The binder covers a surface of an ABM domain-containing protein from Bacteroidota where helices lie alongside β-strands and a loop runs from one of the helices into a strand. It is an antibody Fv, with a heavy chain (HC) and a light chain (LC) numbered sequentially along each chain, without a standard antibody scheme.

The target sequence: MINVIVTYTVNPGFVPSNKANIQKFLEDFKKLDPSTFEYKVFVKEDGVTFVHYSNYSNEEVQHEVLNVPSFKEFQKLRDESGLNGSHKVEFLQSIL

The starting Fv: VH: EVQLQESGPGLVKPGGSLSLSCAASGFTFKFADISWVRQTPERGLEWVAYIDDEGDTKYAPSTVKGRFTVSRDNAKNTLYLQMNSLTSEDTAVYYCAADRGYYKGYFFYWGQGTLVTVSS VL: DIQMTQSPASLSASVGDRVTITCRASENIKYRLAWYQQKPGKSPKLLVYNAQFLIEGVPSRFSGSGSGTDFSLTISSLQPEDFATYYCQHVYTPPYTFGSGTKLEIK

Predicted structure:
Amino acid sequence: MINVIVTYTVNPGFVPSNKANIQKFLEDFKKLDPSTFEYKVFVKEDGVTFVHYSNYSNEEVQHEVLNVPSFKEFQKLRDESGLNGSHKVEFLQSIL
Amino acid sequence: EVQLQESGPGLVKPGGSLSLSCAASGFTFKFADISWVRQTPERGLEWVAYIDDEGDTKYAPSTVKGRFTVSRDNAKNTLYLQMNSLTSEDTAVYYCAADRGYYKGYFFYWGQGTLVTVSS
Amino acid sequence: DIQMTQSPASLSASVGDRVTITCRASENIKYRLAWYQQKPGKSPKLLVYNAQFLIEGVPSRFSGSGSGTDFSLTISSLQPEDFATYYCQHVYTPPYTFGSGTKLEIK
């Protein structure tokens, strides 16, 4: 069981593109087995800070999800847009 | 825990060939991009080559000049570097280095290094 | 090939000092830059990824900044364990070249 939170802030002008890119990869994730992972995306009240929560049954599932082509394109475009030192990845343990 | 271990040191004459290996453990090797990086006191760190998780390779063209081949065996968790037509400029400590998941392209894991000496 | 020009080549400083090391890329690499620390006889350790993000466990006195062609690594209050050689590296497009290094020595 792998639990991950990714947090980042984008420049305001990139927000519409970031949302569109996220919608595309979330649509493509529907082609995968939904019983093996969960992926949710939120934006904070500031409208520019995004929080991605995900969990995966194992590393094989995680690798499959993260290598969906639209997800890889999203990552490339987000990173190129400039994140001003805001990108953070946290690996979490379940308390149950 | 995570380990990357390069093959032992090598001595070879100019024009010769040498094959290096790097044994990996403690992480899912088949999911990582893995690189060869070398170091000399005069030139510092030099990126040599990598092979990604799909088997695609890239080389530092002015450093390698078509003489080196990188490969991986995911069943054995091992990275290889075949070096041919060696010159004294190839004398260096050679490291294998790997990325980690969300740090794609960034060398989070490093081996301890192995000395390659090209000398007559 | 993208050249990475790192300066200074060496630096002497005292514990408690604020130090800044710079790195310049010959082309726009956006934010695709790493900083490494290497102590004598040891392998490099990744400190900063994507120009500005600290690796987990790296002390907060370290900070990376910059984008495009000009980058810096700052240590806000130098500690005895920070005396090492520091390297920048771009990871924008192969070959992923390193800077020549900055040796940070105790004064």
């Amino acid at each position: 069981m792998i639990n991950v939170i990714v947090t980042y802030t984008v420049n305001p002008g990139f927000v519409p593109s970031n949302k569109a890119n996220i919608q595309k990869f979330l649509e493509d994730f529907k082609k995968l087995d939904p019983s093996t992972f969960e992926y949710k995306v939120f934006v904070k009240e500031d409208g520019v800070t995004f929080v991605h929560y995900s969990n995966y049954s194992n590393e094989e599932v995680q690798h499959e999800v993260l290598n969906v082509p639209s997800f890889k394109e999203f990552q490339k475009l987000r990173d190129e847009s400039g994140l001003n030192g805001s990108h953070k990845v946290e690996f979490l343990q379940s308390i149950l | 825990e995570v380990q990357l271990q390069e093959s032992g040191p090598g001595l070879v004459k100019p024009g010769g060939s040498l094959s290096l290996s790097c044994a990996a453990s403690g992480f899912t090797f088949k999911f990582a991009d893995i690189s060869w990086v070398r170091q000399t006191p005069e030139r510092g760190l030099e990126w040599v080559a990598y092979i990604d998780d799909e088997g695609d390779t890239k080389y530092a063209p002015s450093t390698v000049k078509g003489r080196f081949t990188v490969s991986r065996d995911n069943a054995k968790n091992t990275l290889y570097l075949q070096m041919n037509s060696l010159t004294s400029e190839d004398t260096a400590v050679y490291y294998c280095a790997a990325d980690r998941g969300y740090y794609k392209g960034y060398f989070f894991y490093w081996g301890q290094g192995t000395l390659v000496t090209v000398s007559s | 090939d993208i050249q990475m020009t790192q300066s200074p080549a060496s630096l002497s400083a005292s514990v408690g000092d604020r130090v800044t090391i710079t790195c310049r890329a010959s082309e726009n690499i956006k934010y695709r830059l790493a900083w490494y620390q290497q102590k004598p006889g040891k392998s490099p350790k990744l400190l900063v990824y994507n120009a500005q993000f600290l690796i987990e466990g790296v002390p907060s006195r370290f900070s990376g900044s910059g984008s495009g062609t000009d980058f810096s690594l700052t240590i806000s209050s130098l500690q005895p364990e920070d005396f090492a050689t520091y390297y920048c590296q771009h990871v924008y497009t192969p070959p992923y070249t390193f800077g020549s290094g900055t040796k940070l020595e105790i004064k």

All structures and outcomes here are computational predictions, not experimental measurements. Each design is made from, and compared with, the best sequence so far, which I call the parent sequence. Numbered residues without an HC or LC label belong to the target.

The first substitution is LC Phe53→Leu in CDR-L2, and the calculation strongly favors it. The starting Fv cannot be placed reliably on the target, so there are no phenylalanine contacts to compare. With leucine the complex takes shape, and the new side chain rests against the target's Leu83, Gly85, Ser86 and His87. A smaller side chain probably fits this loop more easily than a rigid ring does. This design becomes the parent sequence.

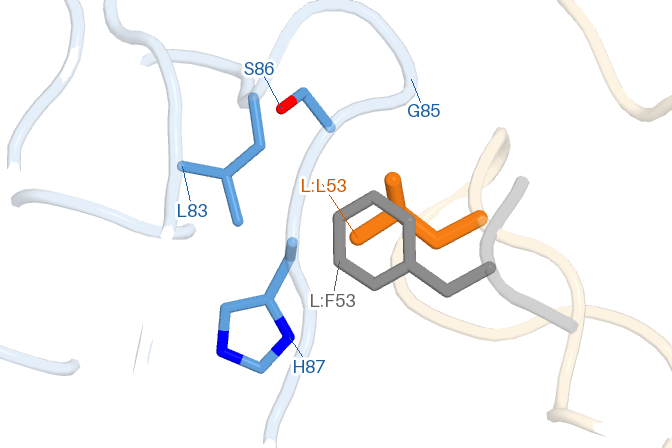
LC Phe53→Leu beside target Leu83, Gly85, Ser86 and His87, with the old side chain in gray, the new one in orange and the target's residues in blue. In every panel, a dashed line is a polar contact in that particular model; the text goes by what most predictions agree on, which may be fewer bonds.

At the same position, LC Leu53→Asn ranks better. Asparagine gives up the contact with Leu83, still lies against Gly85 and His87, and hydrogen-bonds to the backbone of Ser86 and His87. Exposed backbone offers polar partners that leucine cannot use, which may explain the gain. Other contacts shift too: HC Arg100 reaches Phe91, LC Tyr31 meets Glu80, and LC Lys30 comes near the like-charged Lys76, while Asp79 loses a salt bridge from LC Arg32 and a backbone hydrogen bond from LC Asn50. Asparagine is carried forward.

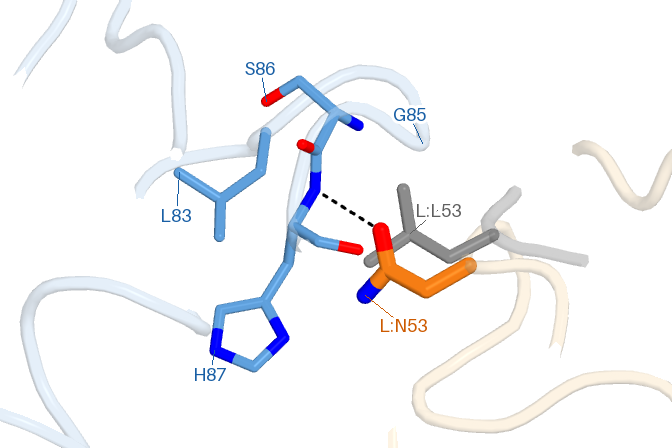
LC Leu53→Asn with target Leu83, Gly85, Ser86 and His87.

In CDR-H3, HC Tyr102→His ranks far worse. The tyrosine sits against a hydrophobic patch formed by Val4, Val6, Val89 and Phe91 from the strands and Leu66 from a helix, and it hydrogen-bonds to Gln62. Histidine loses Val6, Phe91 and the hydrogen bond. Its smaller, more polar ring seems a poor match for such a greasy site.

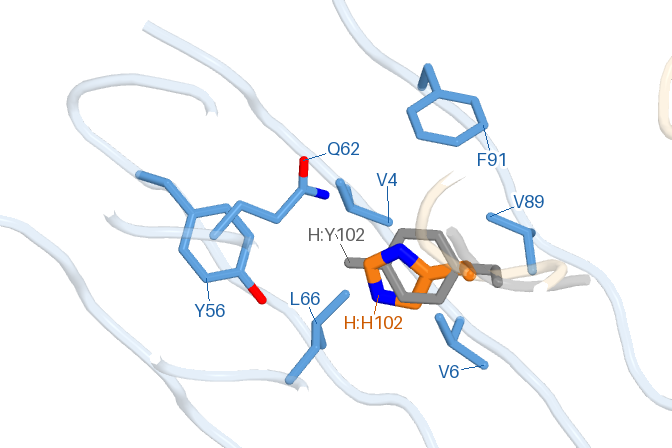
HC Tyr102→His among target Val4, Val6, Tyr56, Gln62, Leu66, Val89 and Phe91.

HC Tyr102→Phe is disfavored by the calculation. Phenylalanine keeps all of the hydrophobic partners, but without a hydroxyl it cannot bond to Gln62. The penalty is smaller than for histidine, suggesting that the ring's packing and the hydroxyl each contribute.

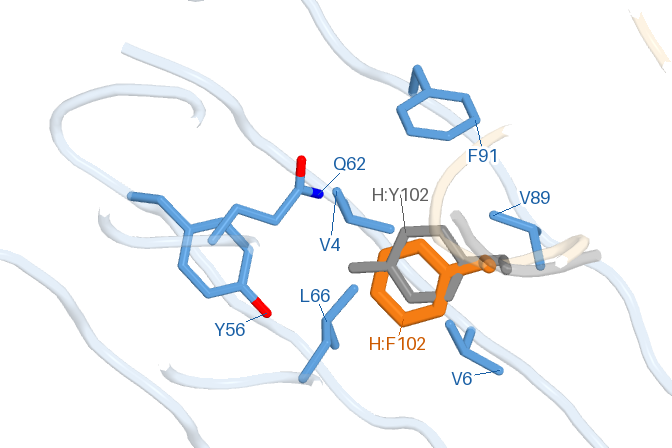
HC Tyr102→Phe with target Val4, Val6, Tyr56, Gln62, Leu66, Val89 and Phe91.

A design combining HC Phe31→Tyr in CDR-H1, LC Lys30→Thr in CDR-L1 and the framework substitution LC Tyr49→Gln ranks far worse. In the parent sequence, HC Phe31 lies on Glu59, Glu60 and His63, LC Lys30 forms a salt bridge with Glu80, and LC Tyr49 presses against His87 while hydrogen-bonding to its side chain and backbone. The variant has no dependable docked structure. With separate parts of the interface altered together, no single substitution can be blamed.

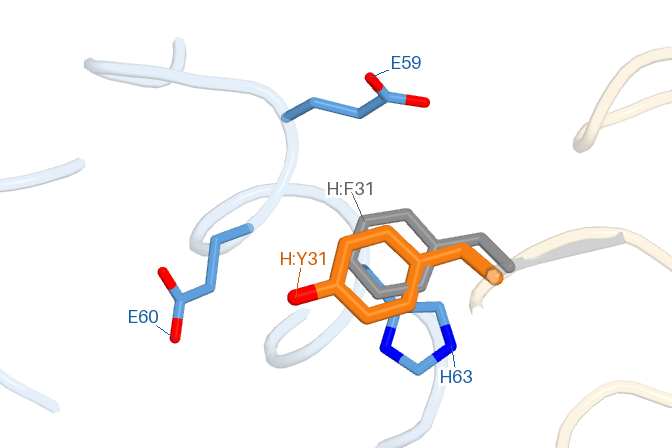
HC Phe31→Tyr next to target Glu59, Glu60 and His63.

Made alone, HC Phe31→His ranks worse. Histidine adds a hydrogen bond to Glu60 and stays against Glu60 and His63, but it no longer covers Glu59. A polar residue looks attractive beside glutamates, yet their side chains also have nonpolar stems. Covering these may be worth more than an exposed hydrogen bond that competes with water.

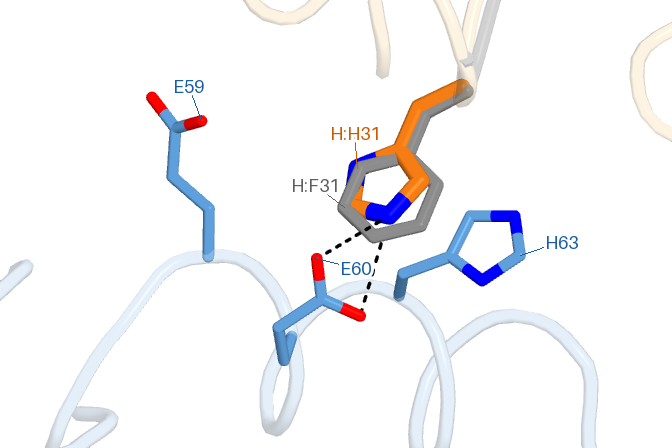
HC Phe31→His alongside target Glu59, Glu60 and His63.

LC Tyr31→Phe, in CDR-L1, leaves the ranking essentially unchanged. Either ring lies against Glu80 and Gly82, where the target's helix gives way to the loop. The hydroxyl has no hydrogen-bond partner on the target here and appears dispensable, unlike that of HC Tyr102. The parent sequence keeps its tyrosine.

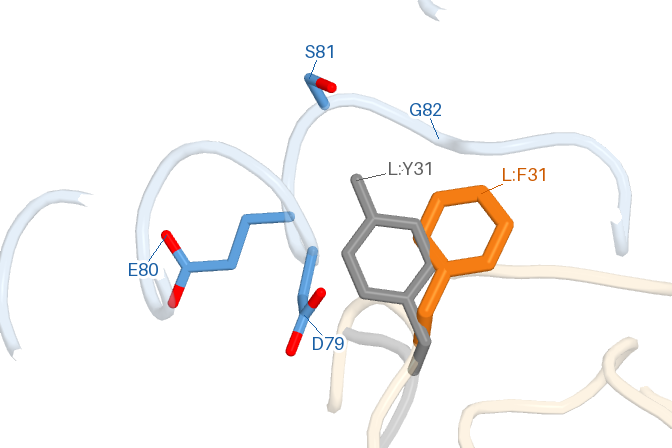
LC Tyr31→Phe by target Asp79, Glu80, Ser81 and Gly82.

The combination of HC Thr28→Lys in CDR-H1, HC Lys104→Pro in CDR-H3 and LC Asn53→Phe is strongly disfavored by the calculation. Beforehand, HC Thr28 hydrogen-bonds to Glu59, HC Lys104 makes no lasting target contact, and LC Asn53 holds the loop backbone. Afterward, the model cannot settle on a binding position. The return of phenylalanine is a reasonable suspect, since the starting Fv has the same problem, but losing the threonine or constraining CDR-H3 with proline could also contribute.

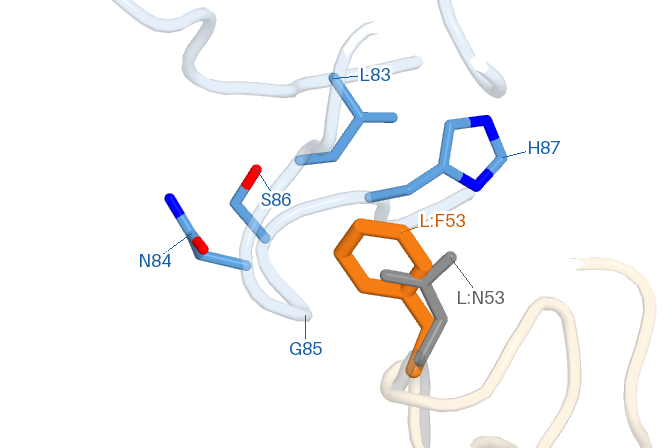
LC Asn53→Phe, with the variant superimposed on the parent sequence's pose, near target Leu83, Asn84, Gly85, Ser86 and His87.

With LC Tyr31→Ser, the design ranks worse. Serine only grazes Asp79, and the ring's contacts with Glu80 and Gly82 are gone. LC Asn50 also loses a hydrogen bond to Asp79, while LC Lys30 is no longer close to Lys76. Taken with the phenylalanine result, this suggests that the ring is the useful part of LC Tyr31.

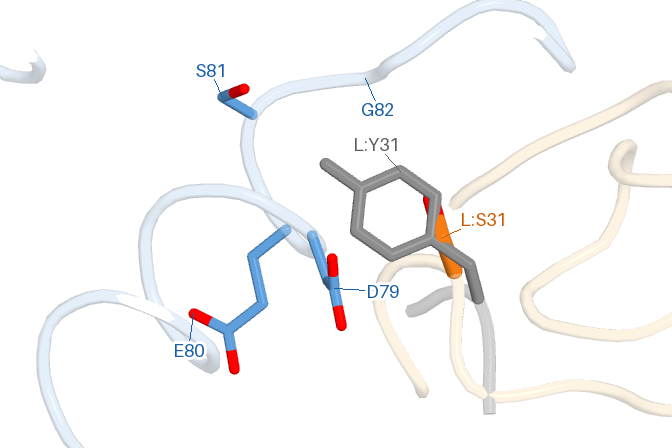
LC Tyr31→Ser with target Asp79, Glu80, Ser81 and Gly82.

Back in CDR-H3, HC Tyr103→Arg is heavily disfavored. The tyrosine rests on Val89, which arginine hardly reaches. A flexible, charged side chain is probably a poor replacement for a flat ring on this nonpolar strand residue.

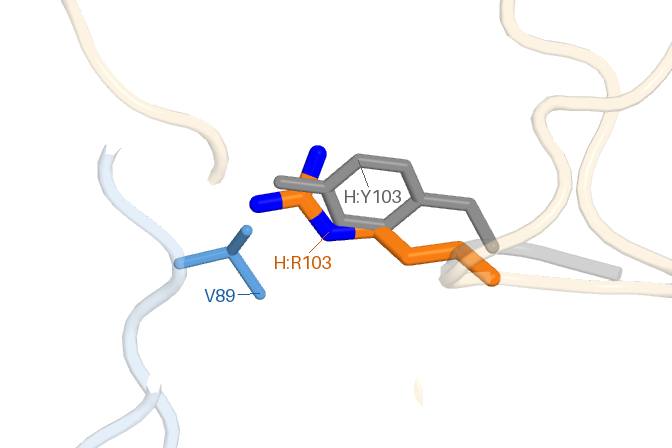
HC Tyr103→Arg beside target Val89.

HC Tyr103→Leu also ranks far worse. Leucine does keep the Val89 contact, so simply being hydrophobic is not enough. Elsewhere, HC Tyr102 gains a hydrogen bond to Tyr56 and LC Tyr31 reaches Asn84 and Gly85, while LC Lys30 moves away from Lys76 and loses its salt bridge and packing with Glu80. The tyrosine may help set how the whole Fv sits, although the local contacts do not explain so large a drop.

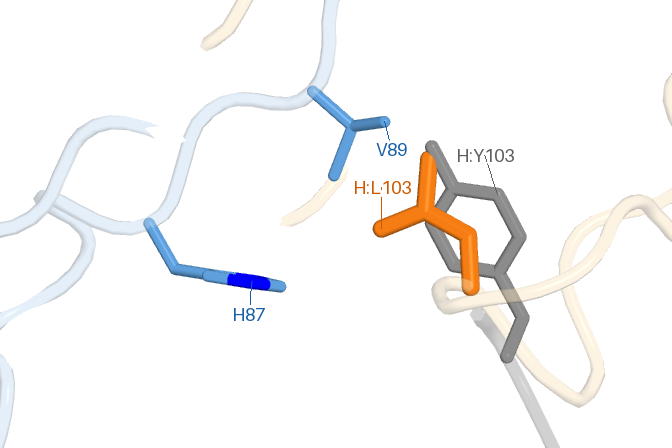
HC Tyr103→Leu near target His87 and Val89.

Together, HC Phe31→Met, LC Lys30→Arg and the CDR-L2 substitution LC Glu56→Asp rank far below the parent sequence. Methionine shifts along the helix, leaving Glu59 and Glu60 for Gln62 and Leu66 while keeping His63. Arginine still touches Glu80 but forms no salt bridge despite its charge, and aspartate loses the glutamate's faint contact with Val89. New contacts appear, including a salt bridge from LC Arg32 to Asp79, but HC Arg100 leaves Phe91 and LC Tyr31 leaves Glu80. Even conservative-looking substitutions can rearrange an interface, and their effects cannot be separated here.

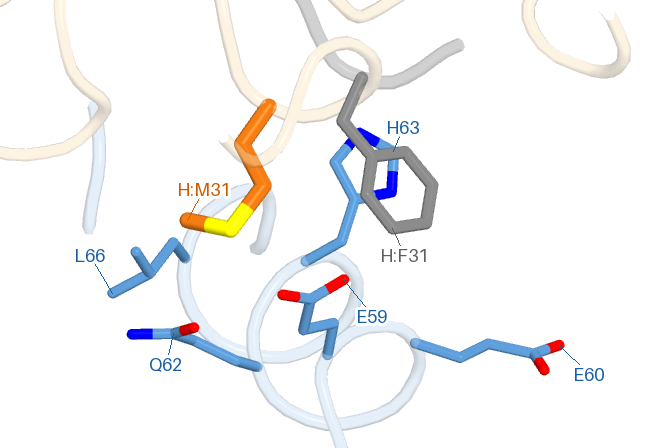
HC Phe31→Met with target Glu59, Glu60, Gln62, His63 and Leu66.

The single substitution LC Lys30→Phe is disfavored. Lysine lies against Glu80 and pairs with its charge, whereas phenylalanine finds no stable partner. The hydrogen bond from LC Asn50 to Asp79 disappears as well. The salt bridge seems to be worth more than any repulsion the lysine feels from nearby Lys76.

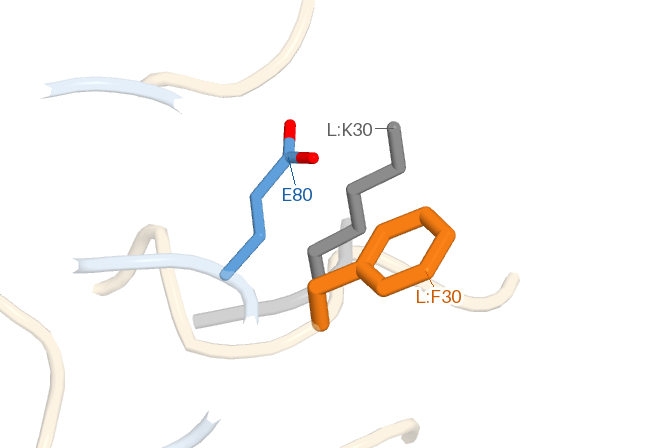
LC Lys30→Phe next to target Glu80.

A design carrying HC Phe31→Leu, HC Gly101→Pro in CDR-H3 and LC Ile55→Met in CDR-L2 is favored by the calculation. Leucine covers Glu59, Glu60 and His63 as phenylalanine does. Proline brushes Gln62, Leu66 and Phe91, where glycine has no steady contact, and neither residue at LC position 55 engages the target consistently. HC Tyr102 adds a hydrogen bond to Tyr56, while LC Asn50 loses its bond to Asp79. Proline might stiffen CDR-H3 in a useful shape, but none of these substitutions is tested alone, so the gain belongs to the set. All three enter the parent sequence.

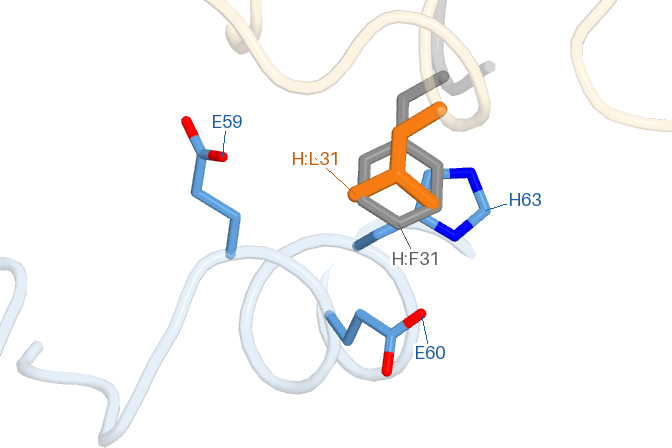
HC Phe31→Leu against target Glu59, Glu60 and His63.

On this background, HC Tyr103→Gly ranks much worse. The tyrosine now touches both Val89 and Phe91, and glycine holds neither. Its neighbors are affected too: HC Arg100 comes off Phe91 and HC Tyr102 loses its bond to Tyr56, while LC Lys30 moves away from Lys76. As with arginine and leucine, the result is consistent with the ring both covering the strand and helping to position the binder.

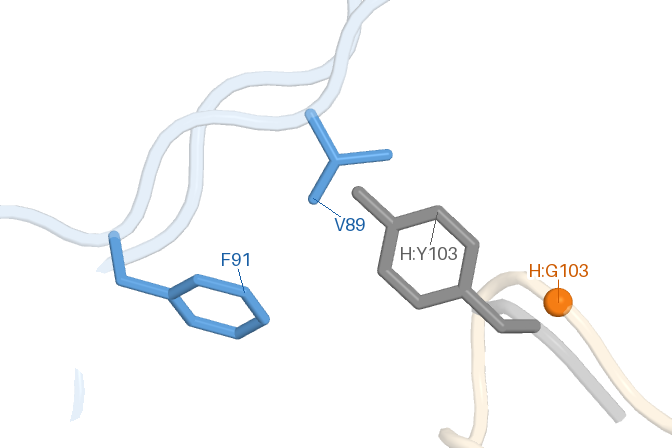
HC Tyr103→Gly by target Val89 and Phe91.

Combining HC Leu31→Ile, HC Tyr102→Leu and LC Tyr49→Phe is strongly disfavored, and no reliable complex emerges. Leucine at HC position 102 cannot make the tyrosine's hydrogen bonds to Tyr56 and Gln62, phenylalanine lacks the hydroxyl for bonding to His87, and isoleucine changes the shape presented to Glu59, Glu60 and His63. The earlier single substitutions make the loss of HC Tyr102 a likely contributor, though its share is unknown.

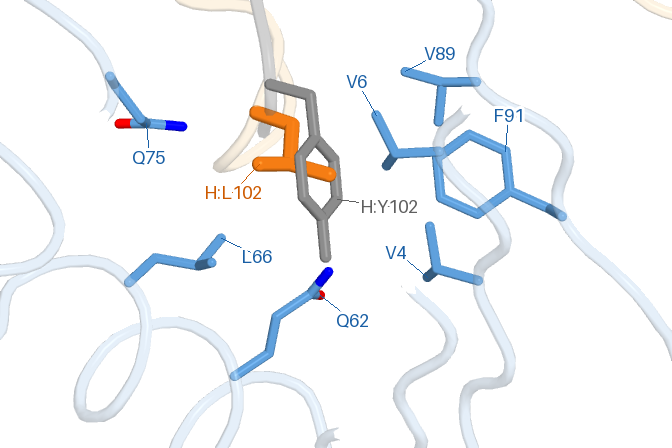
HC Tyr102→Leu among target Val4, Val6, Gln62, Leu66, Gln75, Val89 and Phe91.

The best design overall differs from the start by HC Phe31→Leu, HC Gly101→Pro, LC Phe53→Asn and LC Ile55→Met. It ranks far better than the starting Fv and has a confidently predicted interface, although whether it really binds is unknown.

Its sequence: VH: EVQLQESGPGLVKPGGSLSLSCAASGFTFKLADISWVRQTPERGLEWVAYIDDEGDTKYAPSTVKGRFTVSRDNAKNTLYLQMNSLTSEDTAVYYCAADRPYYKGYFFYWGQGTLVTVSS VL: DIQMTQSPASLSASVGDRVTITCRASENIKYRLAWYQQKPGKSPKLLVYNAQNLMEGVPSRFSGSGSGTDFSLTISSLQPEDFATYYCQHVYTPPYTFGSGTKLEIK

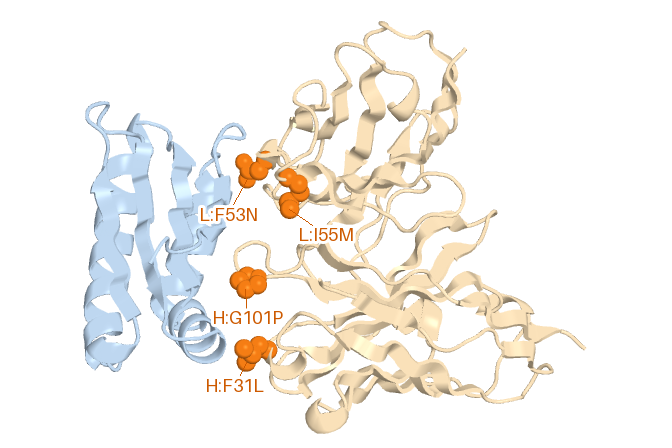
The whole final complex, with the target in pale blue, the binder in pale orange and the side chains that differ from the start as orange spheres.

For this target, the predictions favor a pair of tyrosines in CDR-H3. HC Tyr102 fills the patch of Val4, Val6, Leu66, Val89 and Phe91 and bonds to Tyr56 and Gln62, while HC Tyr103 covers Val89 and Phe91. Along the target's loop, they favor a small polar residue such as asparagine at LC position 53, able to bond to the backbone of Ser86 and His87. Near Glu80 they favor lysine at LC position 30 and an aromatic ring at LC position 31, with or without a hydroxyl. Over Glu59, Glu60 and His63, they favor leucine or phenylalanine at HC position 31.

The modelled interface also uses LC Tyr49 on His87, LC Gln52 on the Asn84 backbone, HC Thr28 on Glu59, HC Lys30 on Glu60, HC Asp53 on His63 and HC Arg100 on Phe91, though none of these is tested alone. The predictions argue against replacing either of the paired CDR-H3 tyrosines, putting a bulky ring at LC position 53, shrinking LC Tyr31 to serine, giving up the Glu80 salt bridge, or trading nonpolar coverage at HC position 31 for a hydrogen bond.